# Changing a minibinder for a Streptomyces Knr4/Smi1-like protein

A tryptophan in a loop full of acidic residues marks this site on a Knr4/Smi1-like domain-containing protein from Streptomyces. A 66-residue minibinder meets the site with two helices and the loop between them.

Target: MNETEQLLEQVTARARDAVREHGKPRPAPLADGETDRTESALGFALPPLLAALYTRVGDGGFGPEYGLLPLRQAIAAYEAGRSSDWGWPEGVLPIADLGCAMSACVDCRSETARMLLFEPNPGDPDLAWYHLSPSLADWLRDWLDGTGWFREEWDEDETDAGPWAEFSSRI

Starting binder: GRDRKEELLEEYEERYEDRFEENLYQEMERYPDLSPERKEKQMRIMRRSKRHFRRYIEREVEREFR

Backbone model:
Amino acid sequence: MNETEQLLEQVTARARDAVREHGKPRPAPLADGETDRTESALGFALPPLLAALYTRVGDGGFGPEYGLLPLRQAIAAYEAGRSSDWGWPEGVLPIADLGCAMSACVDCRSETARMLLFEPNPGDPDLAWYHLSPSLADWLRDWLDGTGWFREEWDEDETDAGPWAEFSSRI
Amino acid sequence: GRDRKEELLEEYEERYEDRFEENLYQEMERYPDLSPERKEKQMRIMRRSKRHFRRYIEREVEREFR
């Protein structure tokens, strides 16, 4: 079993456990054609792991924190950001609500599907973008393991996230 | 000088904290079953994020007062 298949099995198992604990059914997975139409409308491809999450596990409603957004909602948020004065970076898709108006985003232009944090609370777009995880896969593993962003205790000297230097080149 | 630098930094931090806490309040209204542990987690995230913003803001303020 390769690492991607193992990850998808773990995420699926966690999604089933969440239904039992909270009683909220997971939205049905999307058909492959729905993700193809999405990519055509966006003008860029979804990372393969992200597409697999939507087509194999469910159309959102599972995953870290409040769960992944349904794909249509993620796209609507991206398009709203792109048309706003915020200067939302091209190819960066918001996929999960992290609370307090923060979002976990996938850089769909990166080879690793790196995760970025949108932190709008400073109120300045130039202060809103930080690295979150080296990849979507790492972000999900951190969630499953209770490490990284998802750890319960943070040392003051522990710095794994910094400003995303490419922000200004992507707007 | 230094008093003005610290006042500016405190102003930035206060605005950040106010906005973050307002968004935390709205989150708790949206999700009324949130636990006290969740609120504590969000406050820890705010403190970490504030440290990152303070370092950035200090560099910008130092440019203005050099």

Structures and binding effects here are all model predictions, so experiments might show something different. Residues numbered 65 or higher below are the target's, and the rest are the binder's unless stated otherwise.

## Round 1: K41G

What happens when K41, on the binder's second helix, becomes glycine?

Predicted binding is weaker than for the starting design. Lysine forms a salt bridge with target E65, whereas glycine makes no lasting contact. The lost charge pair is a likely cause, and glycine may also loosen the helix.

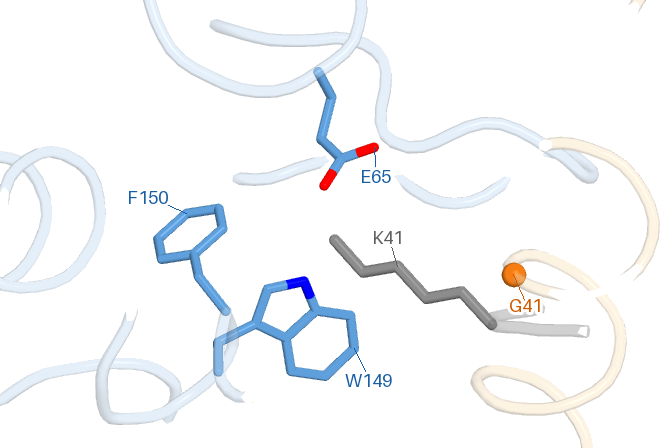
K41G near target E65, W149 and F150, with the old side chain gray, the new one orange and target residues blue. In every panel, a dashed line is a polar contact in that particular model; the text goes by what most predictions agree on, which may be fewer bonds.

## Round 2: Q42L, I45M and F53M

How does the second helix fare with a leucine and two methionines swapped in?

It scores below the start. L42 cannot make glutamine's hydrogen bond to the target's L98 backbone. M45 keeps W149 but loses M102 and W154, and M53 trades E119, P122 and Y130 for L127. Any of these losses could contribute.

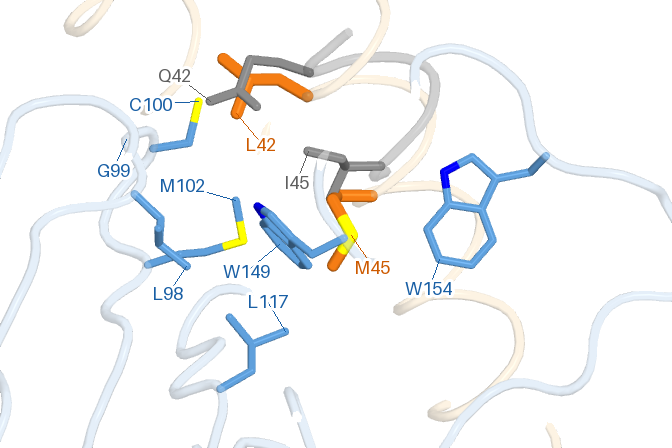
I45M and Q42L with target L98, C100, M102, W149 and W154.

## Round 3: R44K and R48H

What if two second-helix arginines become lysine and histidine?

The pair is predicted to boost binding, and both changes enter the running best. R48 pairs with target D160 but sits near the positive R151. H48 still rests on W154 and hydrogen-bonds to D160 and the D155 backbone. A mostly neutral ring plausibly avoids repulsion, though K44, at the fringe of the interface, may share the credit.

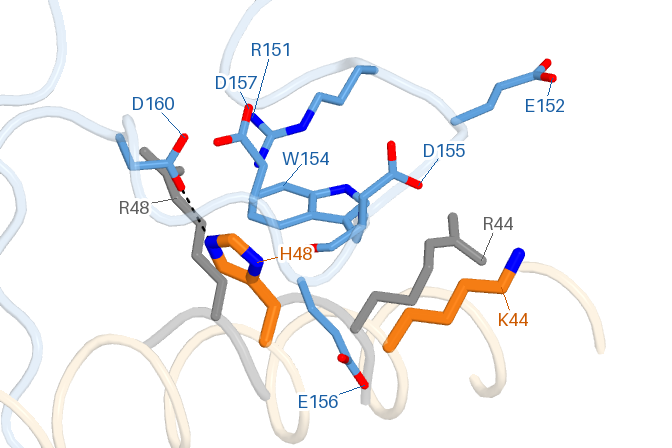
R48H and R44K with target R151, E152, W154, D155 and D160.

## Round 4: K41L

Can leucine stand in for K41?

The variant scores far below the running best. The salt bridge to target E65 disappears, and leucine only grazes R151. Binder H48 and R51 also lose bonds to the acidic loop. As with glycine, the missing charge probably matters.

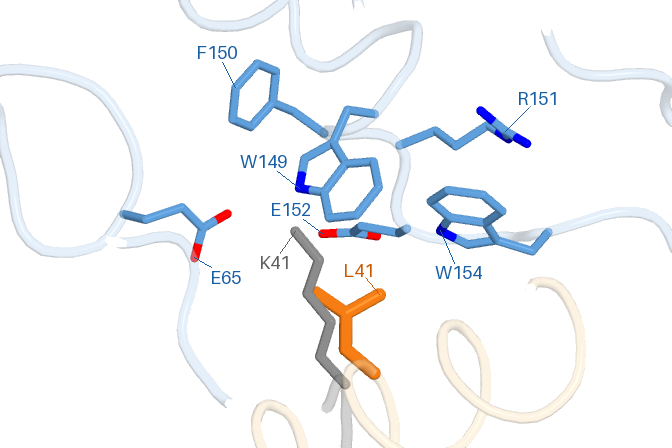
K41L with target E65, W149, R151 and W154.

## Round 5: M43E and H48K

What do glutamate at 43 and lysine at 48 do?

Predicted binding is much weaker. K48 forms a salt bridge with target D160, but loses the D155 backbone bond and brings positive charge back beside R151. Position 43 stays off the target, although an indirect effect remains possible.

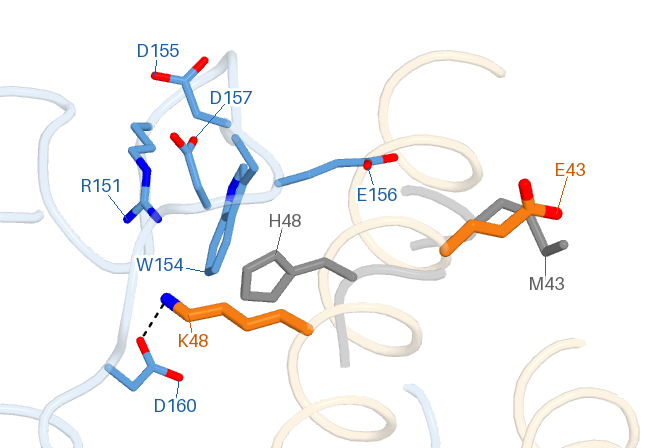
H48K and M43E with target R151, W154, D155 and D160.

## Round 6: R15F, Y16I and Q42N

How do two hydrophobic changes on the first helix combine with a shorter amide at 42?

The result is far inferior by the score. F15 settles against target P122, but I16 loses tyrosine's hydrogen bond to E119 and most of its packing. N42, one carbon shorter than glutamine, no longer bonds to the L98 backbone. These losses may outweigh the new contacts.

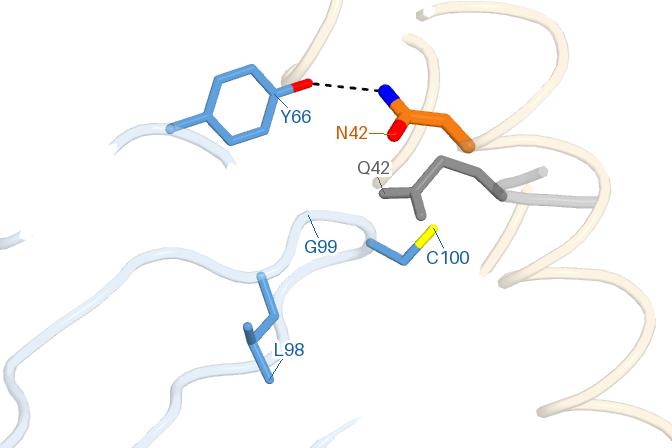
Q42N with target Y66, L98, G99 and C100.

## Round 7: R30G and H48F

What follows from glycine at 30 and phenylalanine at 48?

Together they are predicted to diminish binding greatly. G30 gives up the first helix's salt bridge to target D97. F48 still lies against W154 but cannot hydrogen-bond to D155 or D160. A ring alone may be insufficient, though the two changes cannot be separated.

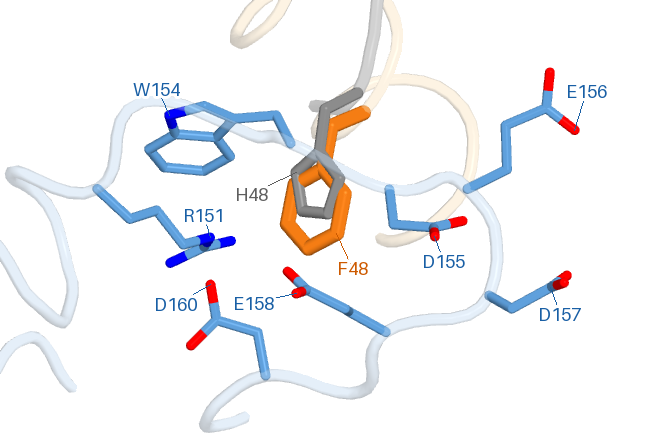
H48F with target W154, D155 and D160.

## Round 8: Y16R, F20Y and Q42E

What about new charges at 16 and 42, plus a hydroxyl at 20?

This design scores far below the running best. It cannot be placed reliably on the target, so its contacts offer no explanation. The replaced residues had hydrogen-bonded to target E119, N121 and L98.

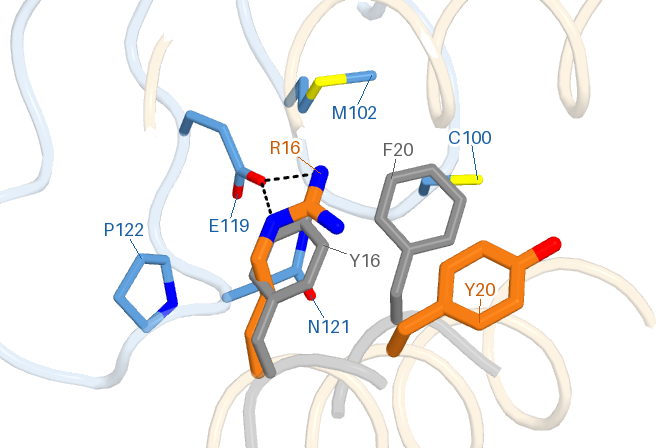
Y16R and F20Y with target C100, M102, E119, N121 and P122.

## Round 9: R51Q

Does neutralizing R51 on the second helix matter?

Predicted binding is essentially unchanged, and the running best keeps arginine. Glutamine still leans on target E156 without the salt bridge, while binder K41 gains a bond to the W149 backbone. That salt bridge seems dispensable.

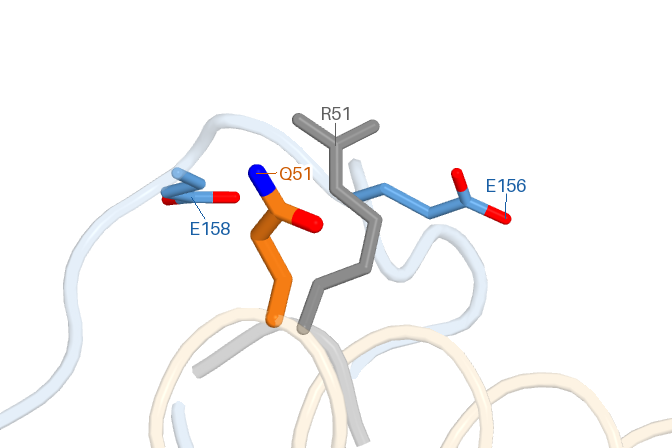
R51Q with target E156 and E158.

## Round 10: R15K, E27Q and Y56K

How do lysines at 15 and 56 perform alongside glutamine at 27?

The trio is inferior by the score. Q27 preserves hydrogen bonds to target Y66 and the C100 backbone, and K15 makes no stable contact. K56 exchanges P163 for D126, L127 and Y130. Binder H48 and R51 lose bonds to the acidic loop, but no single cause stands out.

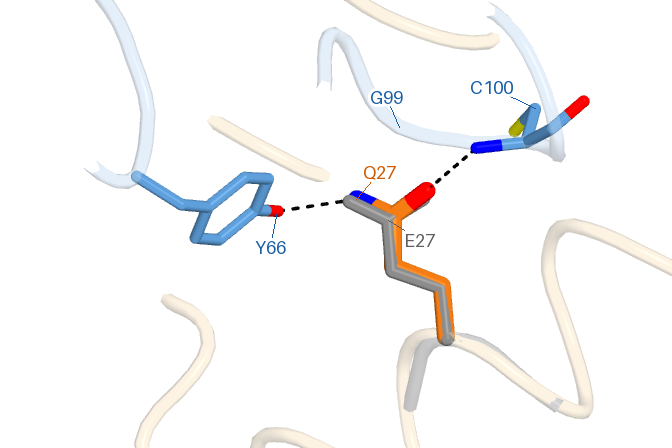
E27Q with target Y66, G99 and C100.

## Round 11: F20S

What happens when F20, on the first helix, shrinks to serine?

Predicted binding is stronger, and S20 joins the running best. It keeps the backbone hydrogen bond to target N121 while giving up the ring's contacts with C100 and M102. Binder M46 now meets C100, and R19 shifts a backbone bond from P122 to P120. Less bulk may let neighbors settle against the target.

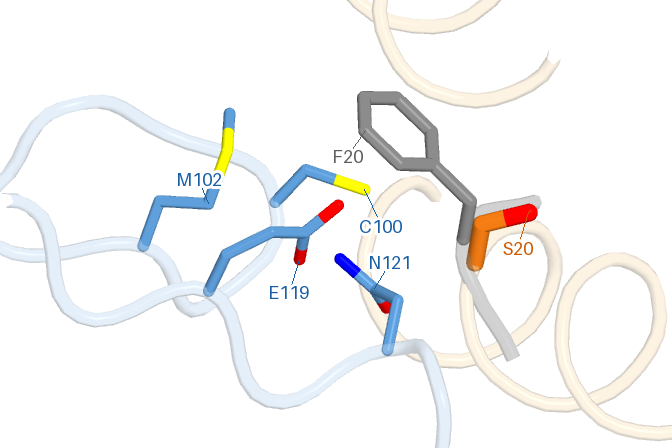
F20S with target C100, M102, E119 and N121.

## Round 12: S20R and I57L

How does arginine at 20 do, paired with leucine at 57?

It scores far below the running best. R20 reaches target C100, but binder R19 loses its P120 bond. On the second helix, L57 only brushes L127, where isoleucine had packed. Renewed bulk at 20 or the altered shape at 57 could be responsible.

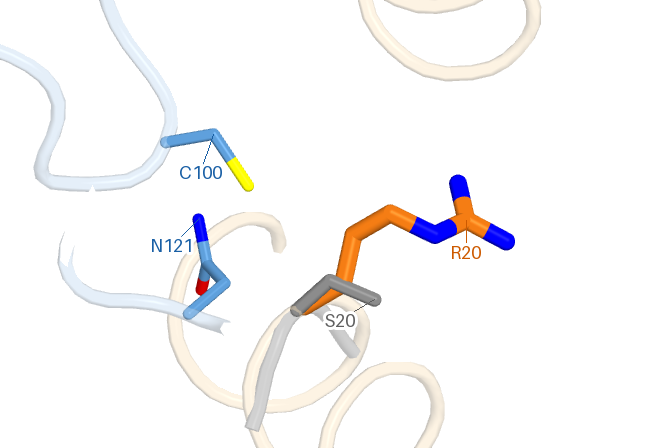
S20R with target C100 and N121.

## Round 13: K5R, H48K and R51Q

What if lysine at 48 comes with arginine at 5 and glutamine at 51?

Predicted binding is much weaker. K48 retains target W154 but loses E158 and D160, and Q51 drops the bond arginine now makes to the W154 backbone. Position 5 lies off the interface and R51Q was neutral earlier, so H48K is the likeliest cause.

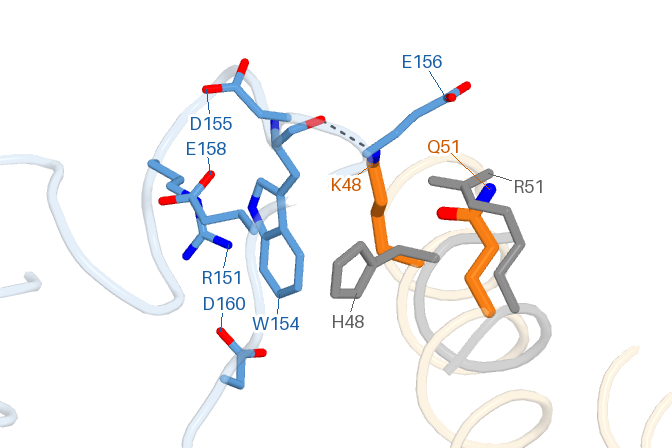
H48K and R51Q with target W154, E158 and D160.

## Round 14: L34V, I45V and H48K

Do valines at 34 and 45 suit a lysine at 48?

The combination is far inferior by the score. V34, in the binder's loop, scarcely reaches target Y66, and V45 keeps W149 but loses W154. K48 again lets go of E158 and D160. Shorter hydrophobic side chains may compound that loss.

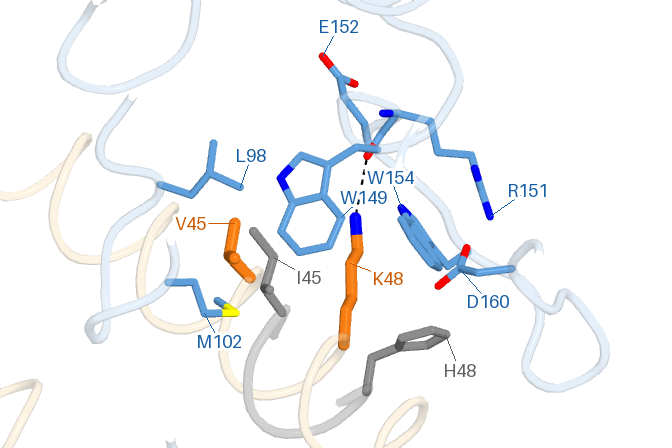
H48K and I45V with target W149, W154 and D160.

## Round 15: N23A, M46A and R54K

What comes of an alanine in each helix, plus lysine at 54?

This design scores above the running best, and all three changes carry forward. A23 stays against target C100 and A101 without asparagine's bond to N121. A46 largely withdraws from C100 and M102, and position 54 remains uninvolved. Binder L24, K44 and H52 gain contacts with C100, D155 and Y130, respectively, so trimming may allow a better overall fit.

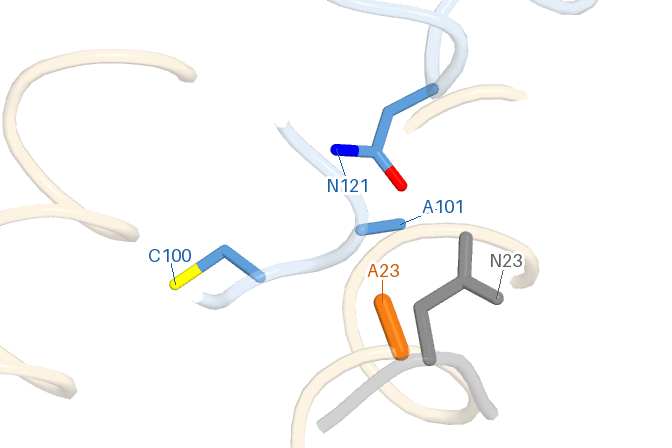
N23A with target C100, A101 and N121.

## Round 16: R38L

Can leucine replace R38, early in the second helix?

This change is predicted to diminish binding sharply. Arginine pairs with target E65 and lies against Y66, whereas leucine merely skims target E21. Binder Q42 and I45 also lose L98 and W149, suggesting that R38 helps position the helix.

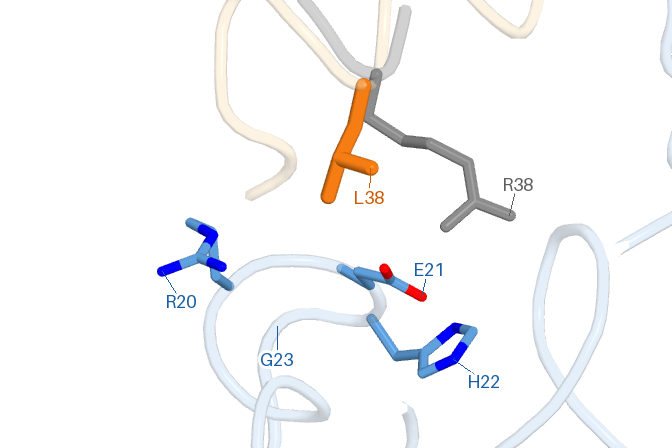
R38L with target R20, E21, H22 and G23, the old binder overlaid on the new pose.

## Round 17: H48K, R51Q and Y56L

How do lysine at 48 and glutamine at 51 fare with leucine at 56?

Predicted binding is far weaker. K48 bonds to the target's E152 backbone but leaves E158 and D160. Q51 loses the W154 backbone, and L56 keeps Y130 without L127 or P163. The second helix appears to lose grip along much of its length.

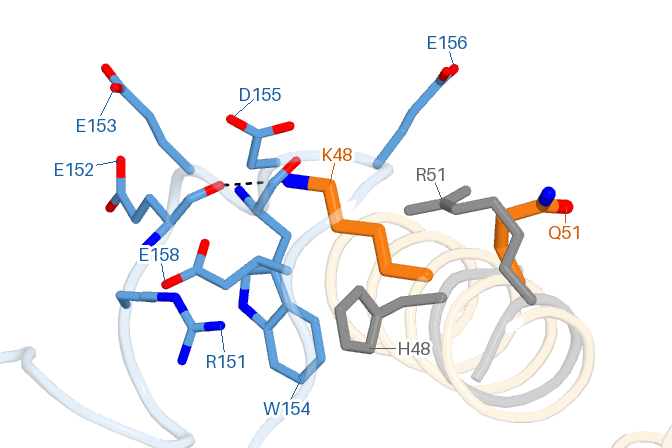
H48K and R51Q with target E152, W154 and E158.

## What the target wants

The overall best carries F20S, N23A, R44K, M46A, R48H and R54K, and its predicted binding is far stronger than the start's.

Best design: GRDRKEELLEEYEERYEDRSEEALYQEMERYPDLSPERKEKQMKIARHSKRHFKRYIEREVEREFR

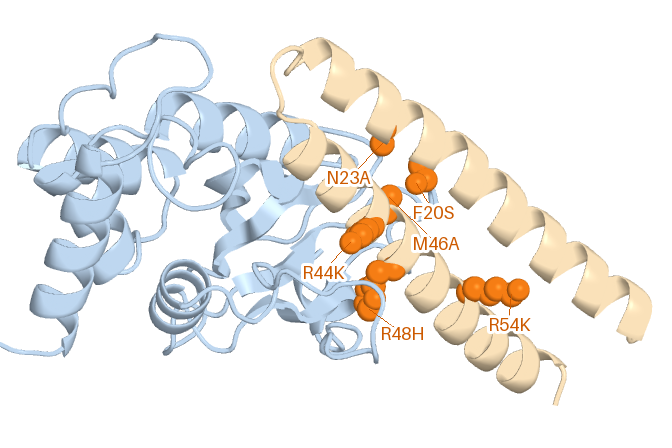
The whole final complex, with the target pale blue, the binder pale orange and side chains that differ from the start as orange spheres.

On the second helix, the predictions favor histidine at 48, which both packs against target W154 and hydrogen-bonds to D160. Every design with lysine or phenylalanine there scores far lower, though always alongside other changes. They also favor arginine at 38, facing E65 and Y66, and lysine at 41, even though K41 ends up against W154 rather than E65.

On the first helix, they favor serine over phenylalanine at 20. Grouped changes suggest that small residues also suit 23 and 46, near target C100. With the same caution, they support keeping binder Y16, R30 and Q42 for polar bonds to E119, D97 and the L98 backbone, and L34, I45, F53, Y56 and I57 for hydrophobic packing.

The predictions argue against removing the positive charges at 38 and 41 and, less directly, against bulk at 20, a positive side chain at 48, or shortening the residues that reach the target's Y66 and tryptophans.